Designing a minibinder against an SCP domain-containing protein

This site asks a binder to satisfy exposed backbone amides and carbonyls, along a strand edge and its neighboring loops, while also covering methionine, leucine and histidine side chains. The target is an SCP domain-containing protein from the 50 kb inversion clade, and the sequence shown may be only one domain of it. All structures and outcomes here are computed, and none has been tested in the laboratory.

Target sequence: MRMRCRNVVFVTVLSMWWCVCLAQNSPEDFVKAHNKAREEVGVGPVEWDENVANYAKTYMKKMLTDCNMVHSGGTYGENLAGASSELTANDAVNLWLAEKSNYDYNSNSCVNGECMHYTQLVWGETFNIGCAIDKCHNGFTFAICNYDPPGNFVGQKPY

Starting binder, 64 residues: MEIAEEEFRLVRVKRNEDYTTVYFYRVIVLPDGRIIILAYSLRVSNEDVPNVGWYKEYEKRFKQ

Modelled complex:
Amino acid sequence: MRMRCRNVVFVTVLSMWWCVCLAQNSPEDFVKAHNKAREEVGVGPVEWDENVANYAKTYMKKMLTDCNMVHSGGTYGENLAGASSELTANDAVNLWLAEKSNYDYNSNSCVNGECMHYTQLVWGETFNIGCAIDKCHNGFTFAICNYDPPGNFVGQKPY
Amino acid sequence: MEIAEEEFRLVRVKRNEDYTTVYFYRVIVLPDGRIIILAYSLRVSNEDVPNVGWYKEYEKRFKQ
Repeated sequence: MRMRCRNVVFVTVLSMWWCVCLAQNSPEDFVKAHNKAREEVGVGPVEWDENVANYAKTYMKKMLTDCNMVHSGGTYGENLAGASSELTANDAVNLWLAEKSNYDYNSNSCVNGECMHYTQLVWGETFNIGCAIDKCHNGFTFAICNYDPPGNFVGQKPY
Repeated sequence: MEIAEEEFRLVRVKRNEDYTTVYFYRVIVLPDGRIIILAYSLRVSNEDVPNVGWYKEYEKRFKQ
């Protein structure tokens, strides 16, 4: 998690400037972004789970040398995002969410593009998430979210 | 987002006792040359694996 300070100016009898440090890429950033999308389709919220998050963080740390975008191969559901530029947690989630327009609920299929990052994100039977994001040594950003229970079972609708 | 190039690729299959996990990449190149790689997975019951179209295409491409 990275901290970023912002200047906040108050209008008072004595004008003062001070830095407000806000956590960036926090668990809350990931959870809120997921839950906004889940609310739009009427599924329950996910919660941050420290075991899932530790799994994601441990795996991400192994990948930071080259940003090899390789799935961990474990039992959690998993979305990865990598970019040659900086990403925030919200950026990564929004890249996955952009696939919503490709998902056709009635046929439970992707049309005109990929949709299965989105379907995992809104998977109603998933209750817990854990995510990690950091910059790789080569300048790419690596982002991962893991999902428990996993979703994206072929033949099942996400909601 | 405007996309200059895009590729979709099945990259890994892993069979477990109860299901098979299939792994896909989506590679996006933006007009300014930036690269975005997205990866996701699916779960297919082991008995359904031979019947899914993308698995047969995977076999053609990677199991010559």

The binder's third strand carries most of the starting interface, pairing with the target's backbone at Leu80, Gly82 and Ser84 and again at Asn152 and Val154. Each step alters the incumbent, the best binder so far, and is compared with it.

The first step puts tyrosine in place of Arg61, in the binder's second helix, and predicted affinity is higher. Neither side chain keeps a steady hold on the target. The binder's Arg43 gains a hydrogen bond to the backbone of target Thr75, but the contacts offer no direct explanation. The substitution is carried forward.

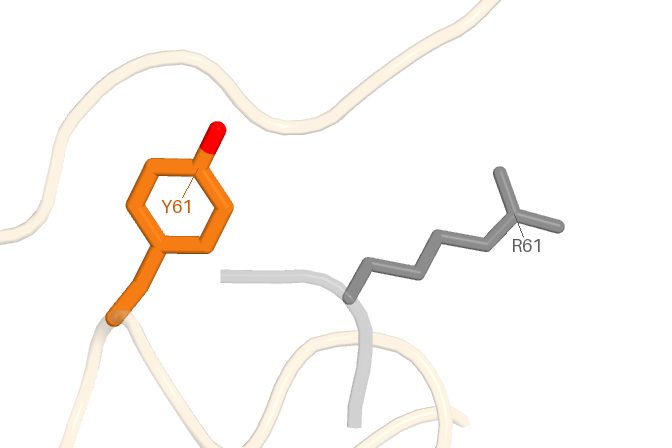
Tyrosine in place of Arg61, with no target residue near enough to draw; close-ups show the old side chain in gray, the new in orange and target residues in blue. The close-ups each come from a single predicted structure, whose polar contacts are dashed; only those that persist from model to model count as bonds in the text.

With leucine in place of Tyr40, on the third strand, predicted binding is essentially unchanged. Leucine gives up hydrogen bonds to the target's Glu114 and His117 but still lies against Met116 and His117, suggesting that nonpolar coverage is what matters here. Tyrosine stays.

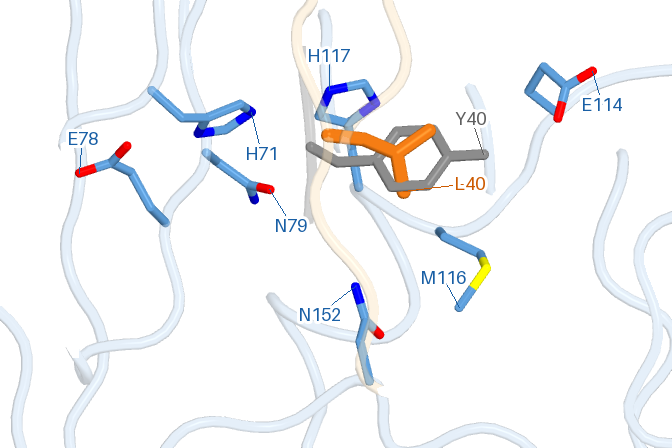
Leucine in place of Tyr40, near target His71, Glu114, Met116 and His117.

Aspartate in place of Tyr19, on the second strand, also leaves predicted affinity about level. The tyrosine rests on the target's Phe153, which aspartate only grazes, so this aromatic contact appears dispensable. The incumbent stands.

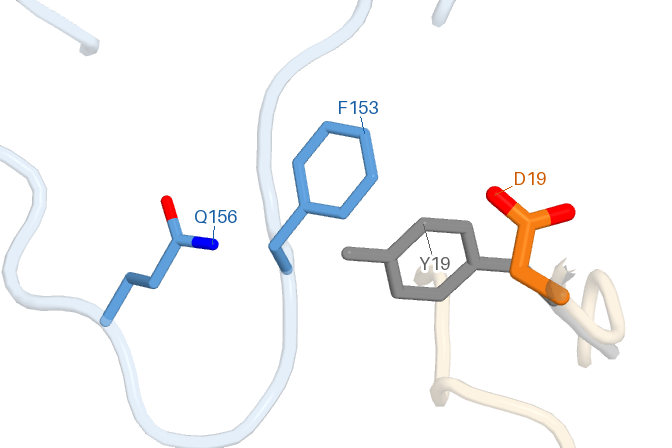
Aspartate in place of Tyr19, with target Phe153 and Gln156.

Glutamate in place of Ile37, on the third strand, is computed to be strongly favorable. Both residues lie against the target's Met69 and pair with Gly82 through the backbone. Elsewhere, binder Ser41 gains a backbone pairing with target Glu78, while a few contacts lapse, including the salt bridge from binder Arg26 to target Glu99. The strand may sit better, but the contacts do not account for so large a gain. This design becomes the incumbent.

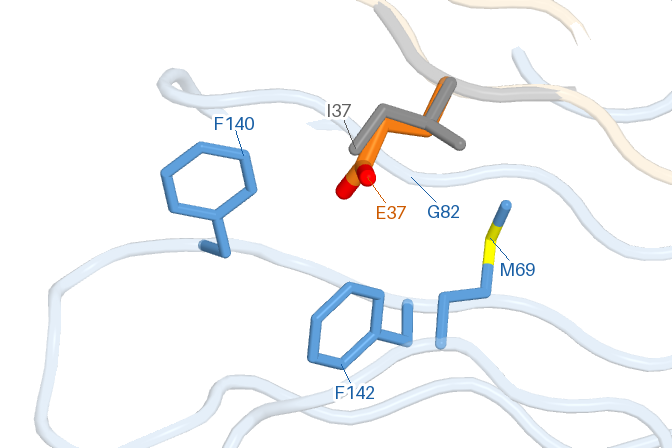
Glutamate in place of Ile37, among target Met69, Gly82, Phe140 and Phe142.

Predicted binding is reduced by phenylalanine in place of Leu42, farther along that strand. The ring meets the same target residues as leucine, Met116, Asn152 and Val154, but neighboring binder Ser41 loses its pairing with target Glu78. The extra bulk may nudge the strand out of position, and leucine is retained.

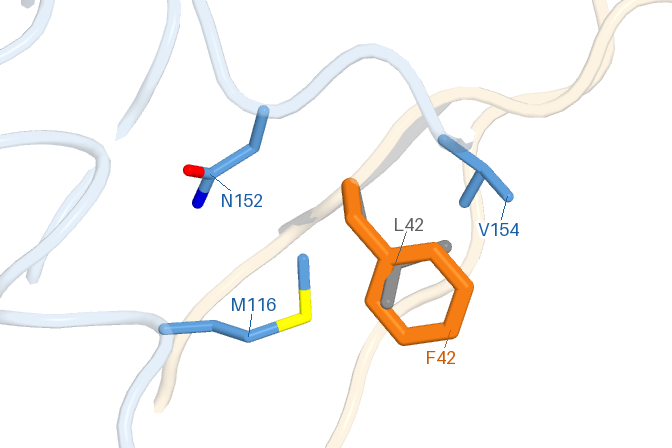
Phenylalanine in place of Leu42, against target Met116, Asn152 and Val154.

The next step combines lysine in place of Leu38 with tyrosine in place of Arg43, both on the third strand, and predicted affinity is much lower. Leu38 fits against the target's Ala81, Leu95 and His117; lysine leaves Ala81 and forms salt bridges with Glu99 and Glu114. Tyr43 keeps the backbone pairing but trades arginine's hydrogen bonds to the target's Tyr76 and Gly151 for one to Thr75. Putting a charge into a largely nonpolar patch could be costly, although the two effects cannot be separated. Both substitutions are dropped.

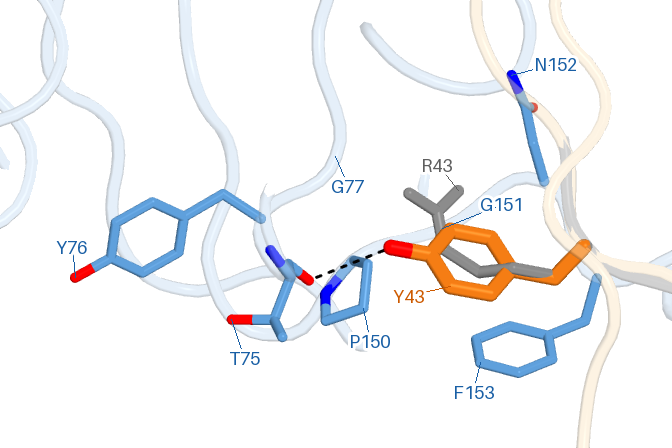
Tyrosine in place of Arg43, near target Thr75, Tyr76, Pro150, Gly151 and Phe153.

Phenylalanine in place of Tyr40 makes little difference to predicted binding. Without its hydroxyl, the ring no longer touches the target's Glu114 but still covers Met116 and His117, as leucine does. The incumbent is kept.

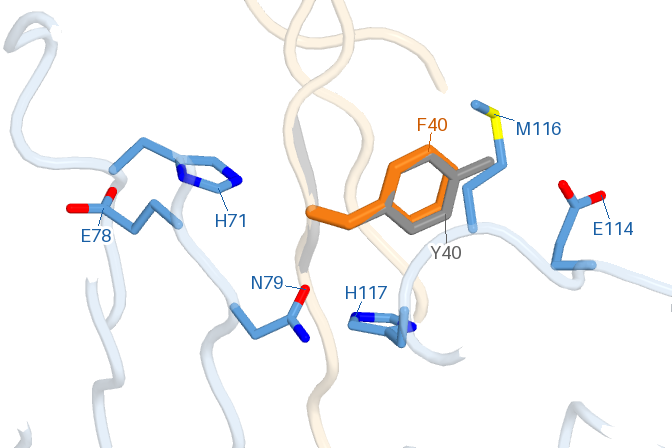
Phenylalanine in place of Tyr40, beside target Glu114, Met116 and His117.

Asparagine in place of Ala39, in the middle of the third strand, is computed to be unfavorable. Alanine nestles against the target's His71 and Leu80 and pairs with the Leu80 backbone. Asparagine adds hydrogen bonds to the target's Met69 and His71 but loses that pairing, and binder Tyr25 and Glu37 come away from Met69. The polar amide seems to win its bonds at the expense of the surrounding fit, so alanine remains.

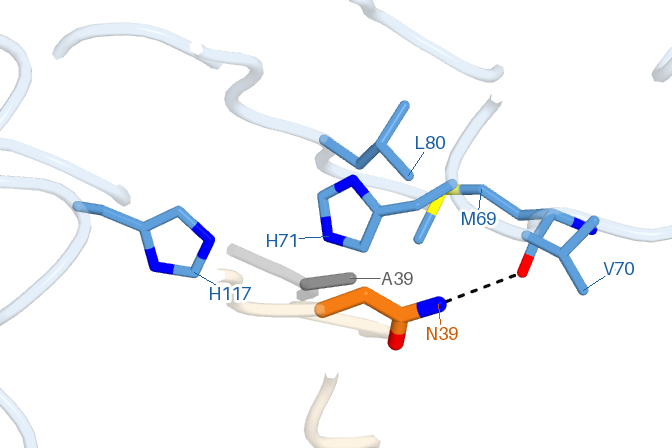
Asparagine in place of Ala39, with target Met69, His71, Leu80 and His117.

For leucine in place of Ala39, predicted affinity is about the same. It preserves alanine's contacts, including the pairing with target Leu80, though binder Leu38 slips off target Leu95. This suggests that asparagine's difficulty is polarity more than size. Leucine is not adopted.

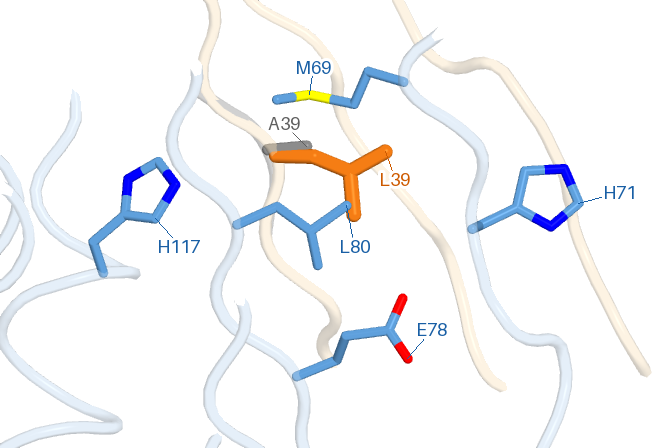
Leucine in place of Ala39, near target His71, Leu80 and His117.

Arginine in place of Asn16, in a binder loop, together with asparagine in place of Ser41, on the third strand, gives improved predicted binding. Asn16 has no lasting target contact, whereas arginine hydrogen-bonds to the backbone of the target's Gly73 and Gly74 and lies along Thr75. Asn41 keeps serine's backbone links and adds side-chain hydrogen bonds to the backbone of target Tyr76 and Glu78. Both plausibly satisfy exposed polar groups, but neither can be credited alone. The pair joins the incumbent.

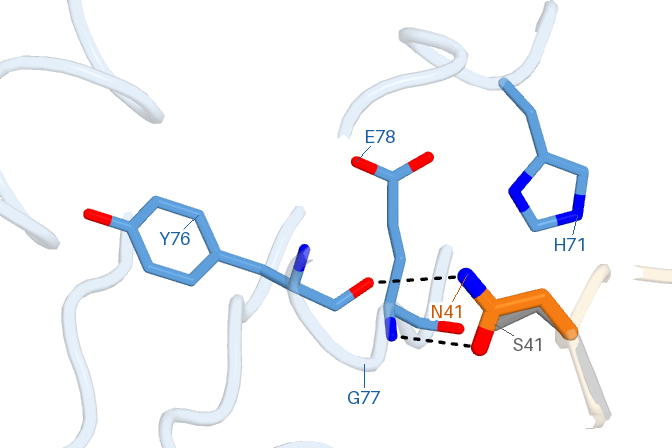
Asparagine in place of Ser41, with target His71, Tyr76, Gly77 and Glu78.

On this new incumbent, phenylalanine in place of Tyr40 is computed to be about neutral. The hydrogen bond to the target's Glu114 disappears while packing on Met116 and His117 persists, again implying that the hydroxyl adds little. Tyrosine is retained.

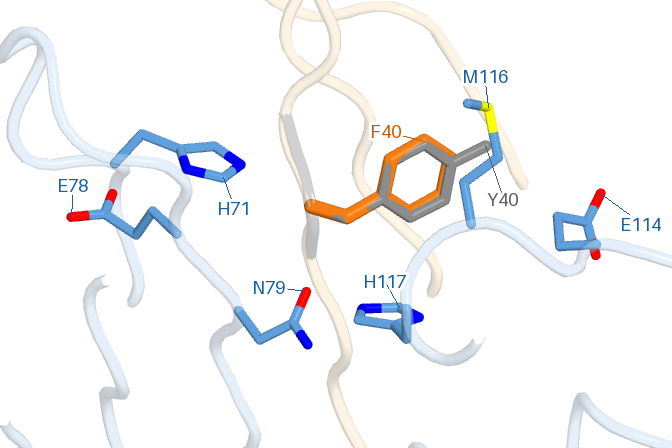
Phenylalanine in place of Tyr40, near target His71, Glu114, Met116 and His117.

With phenylalanine in place of Tyr23, on the second strand, predicted affinity holds steady. Either ring rests on the target's His71 and Gly73, so the ring appears to supply the contact. The substitution is set aside.

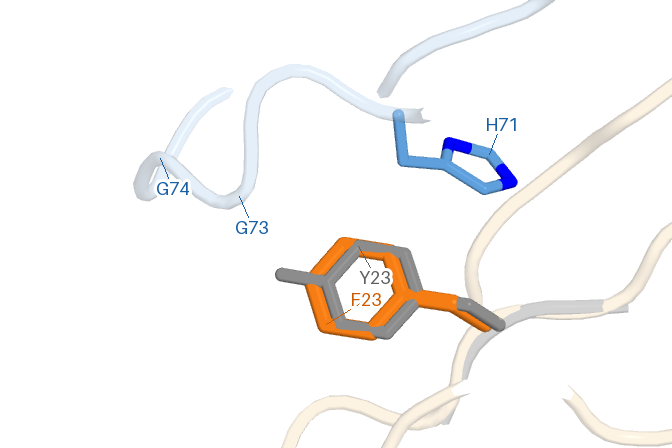
Phenylalanine in place of Tyr23, beside target His71, Gly73 and Gly74.

Asparagine in place of Arg43 leaves predicted binding much as it is. The shorter side chain loses the target's Pro150 but still touches Phe153, hydrogen-bonds to Gly151 and allows backbone pairing with Asn152 and Val154. Arginine's length and charge seem unnecessary, though it stays in the incumbent.

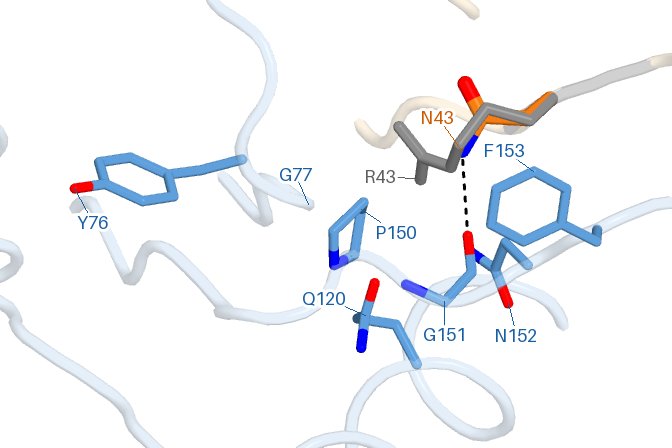
Asparagine in place of Arg43, near target Pro150, Gly151, Asn152 and Phe153.

Lysine in place of Arg26, on the second strand, produces no clear change in predicted affinity. Arginine only brushes the target's Glu114, while lysine forms salt bridges with it and with Glu99. Binder Glu6 also comes close to target Glu114, and that repulsion may offset any benefit. Arginine is kept.

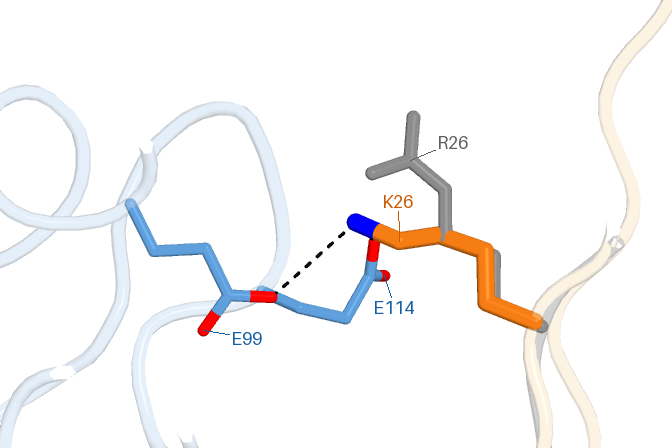
Lysine in place of Arg26, with target Glu99 and Glu114.

Predicted binding is effectively unchanged with asparagine in place of Lys63. Neither residue, in the binder's second helix, engages the target consistently, and the incumbent stands.

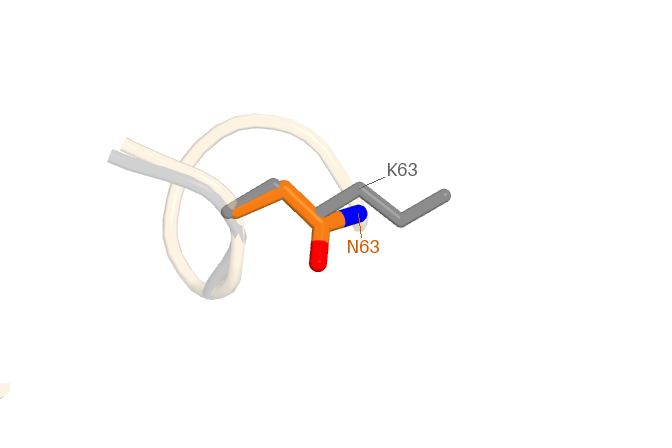
Asparagine in place of Lys63, with no target residue within drawing range.

Lysine in place of Arg12, on the first strand, is likewise computed to be about neutral. Arginine skims the target's loop from His71 to Gly73 and lysine skims only Gly73, so there is probably little to lose. It is not carried forward.

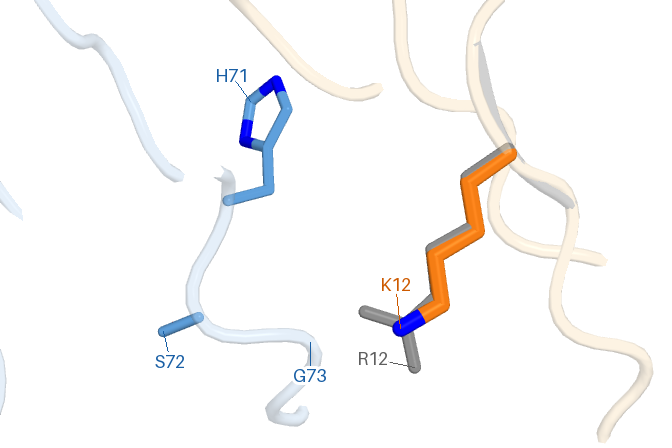
Lysine in place of Arg12, near target His71, Ser72 and Gly73.

Combining phenylalanine in place of Tyr40 with asparagine in place of Lys63 leaves predicted affinity roughly level, as each does separately. The ring still covers the target's Met116 and His117 without the bond to Glu114, and Asn63 finds no steady partner. Neither is adopted.

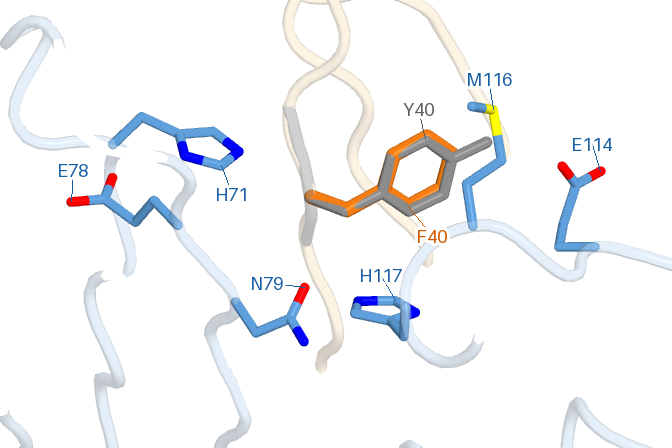
Phenylalanine in place of Tyr40, shown with target Glu114, Met116 and His117.

When asparagine in place of Arg43 is paired with valine in place of Phe62, in the second helix, predicted affinity is lower. Asn43 makes the same contacts as when introduced alone, which points to valine or the combination. Position 62 has no steady target contact with either residue, so the interface does not explain the loss; valine's smaller size and weak helix preference might unsettle the binder's fold. Both are discarded.

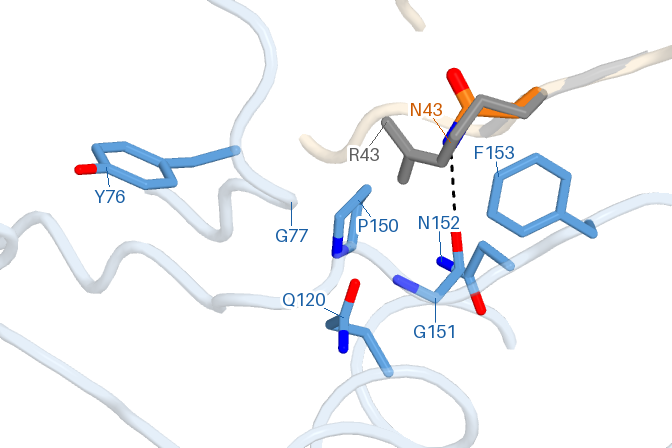
Asparagine in place of Arg43, among target Pro150, Gly151, Asn152 and Phe153.

The best design overall carries Arg16, Glu37, Asn41 and Tyr61. Its predicted affinity is much higher than that of the starting binder, and its interface is modelled with confidence.

Final binder: MEIAEEEFRLVRVKRREDYTTVYFYRVIVLPDGRIIELAYNLRVSNEDVPNVGWYKEYEKYFKQ

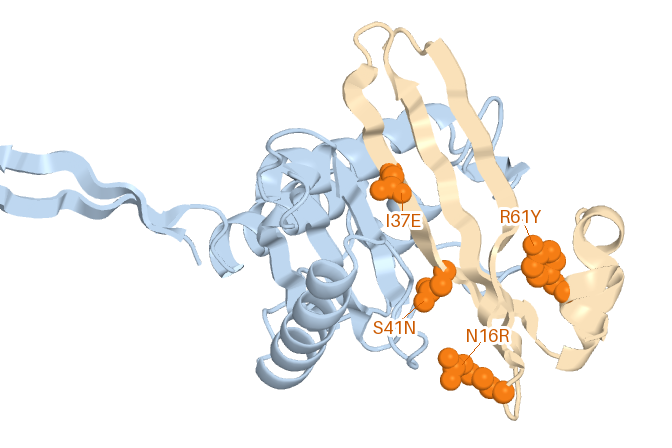
The whole final complex, with the target in pale blue, the binder in pale orange and side chains that differ from the start as orange spheres.

The predictions favor a binder whose third strand, from position 35 to 44, stays paired with the target's backbone. Along it they favor glutamate at 37 beside target Met69, a nonpolar alanine or leucine at 39 against target Leu80, and leucine at 42 against target Met116 and Val154. Position 40 accepts tyrosine, phenylalanine or leucine over target Met116 and His117, and position 43 accepts arginine or asparagine bonding to target Gly151. Hydrogen-bond donors at 16 and 41, tested only together, suit the target's backbone from Gly73 to Glu78. Away from the interface, tyrosine is preferred to arginine at 61, and Phe62 seems worth keeping.

The predictions argue against asparagine at 39, phenylalanine at 42, and lysine at 38 combined with tyrosine at 43, leaving leucine the safer choice at 38. Extra salt bridges to the target's Glu99 and Glu114 bring no computed gain, and new polar contacts are best avoided where they disturb strand pairing.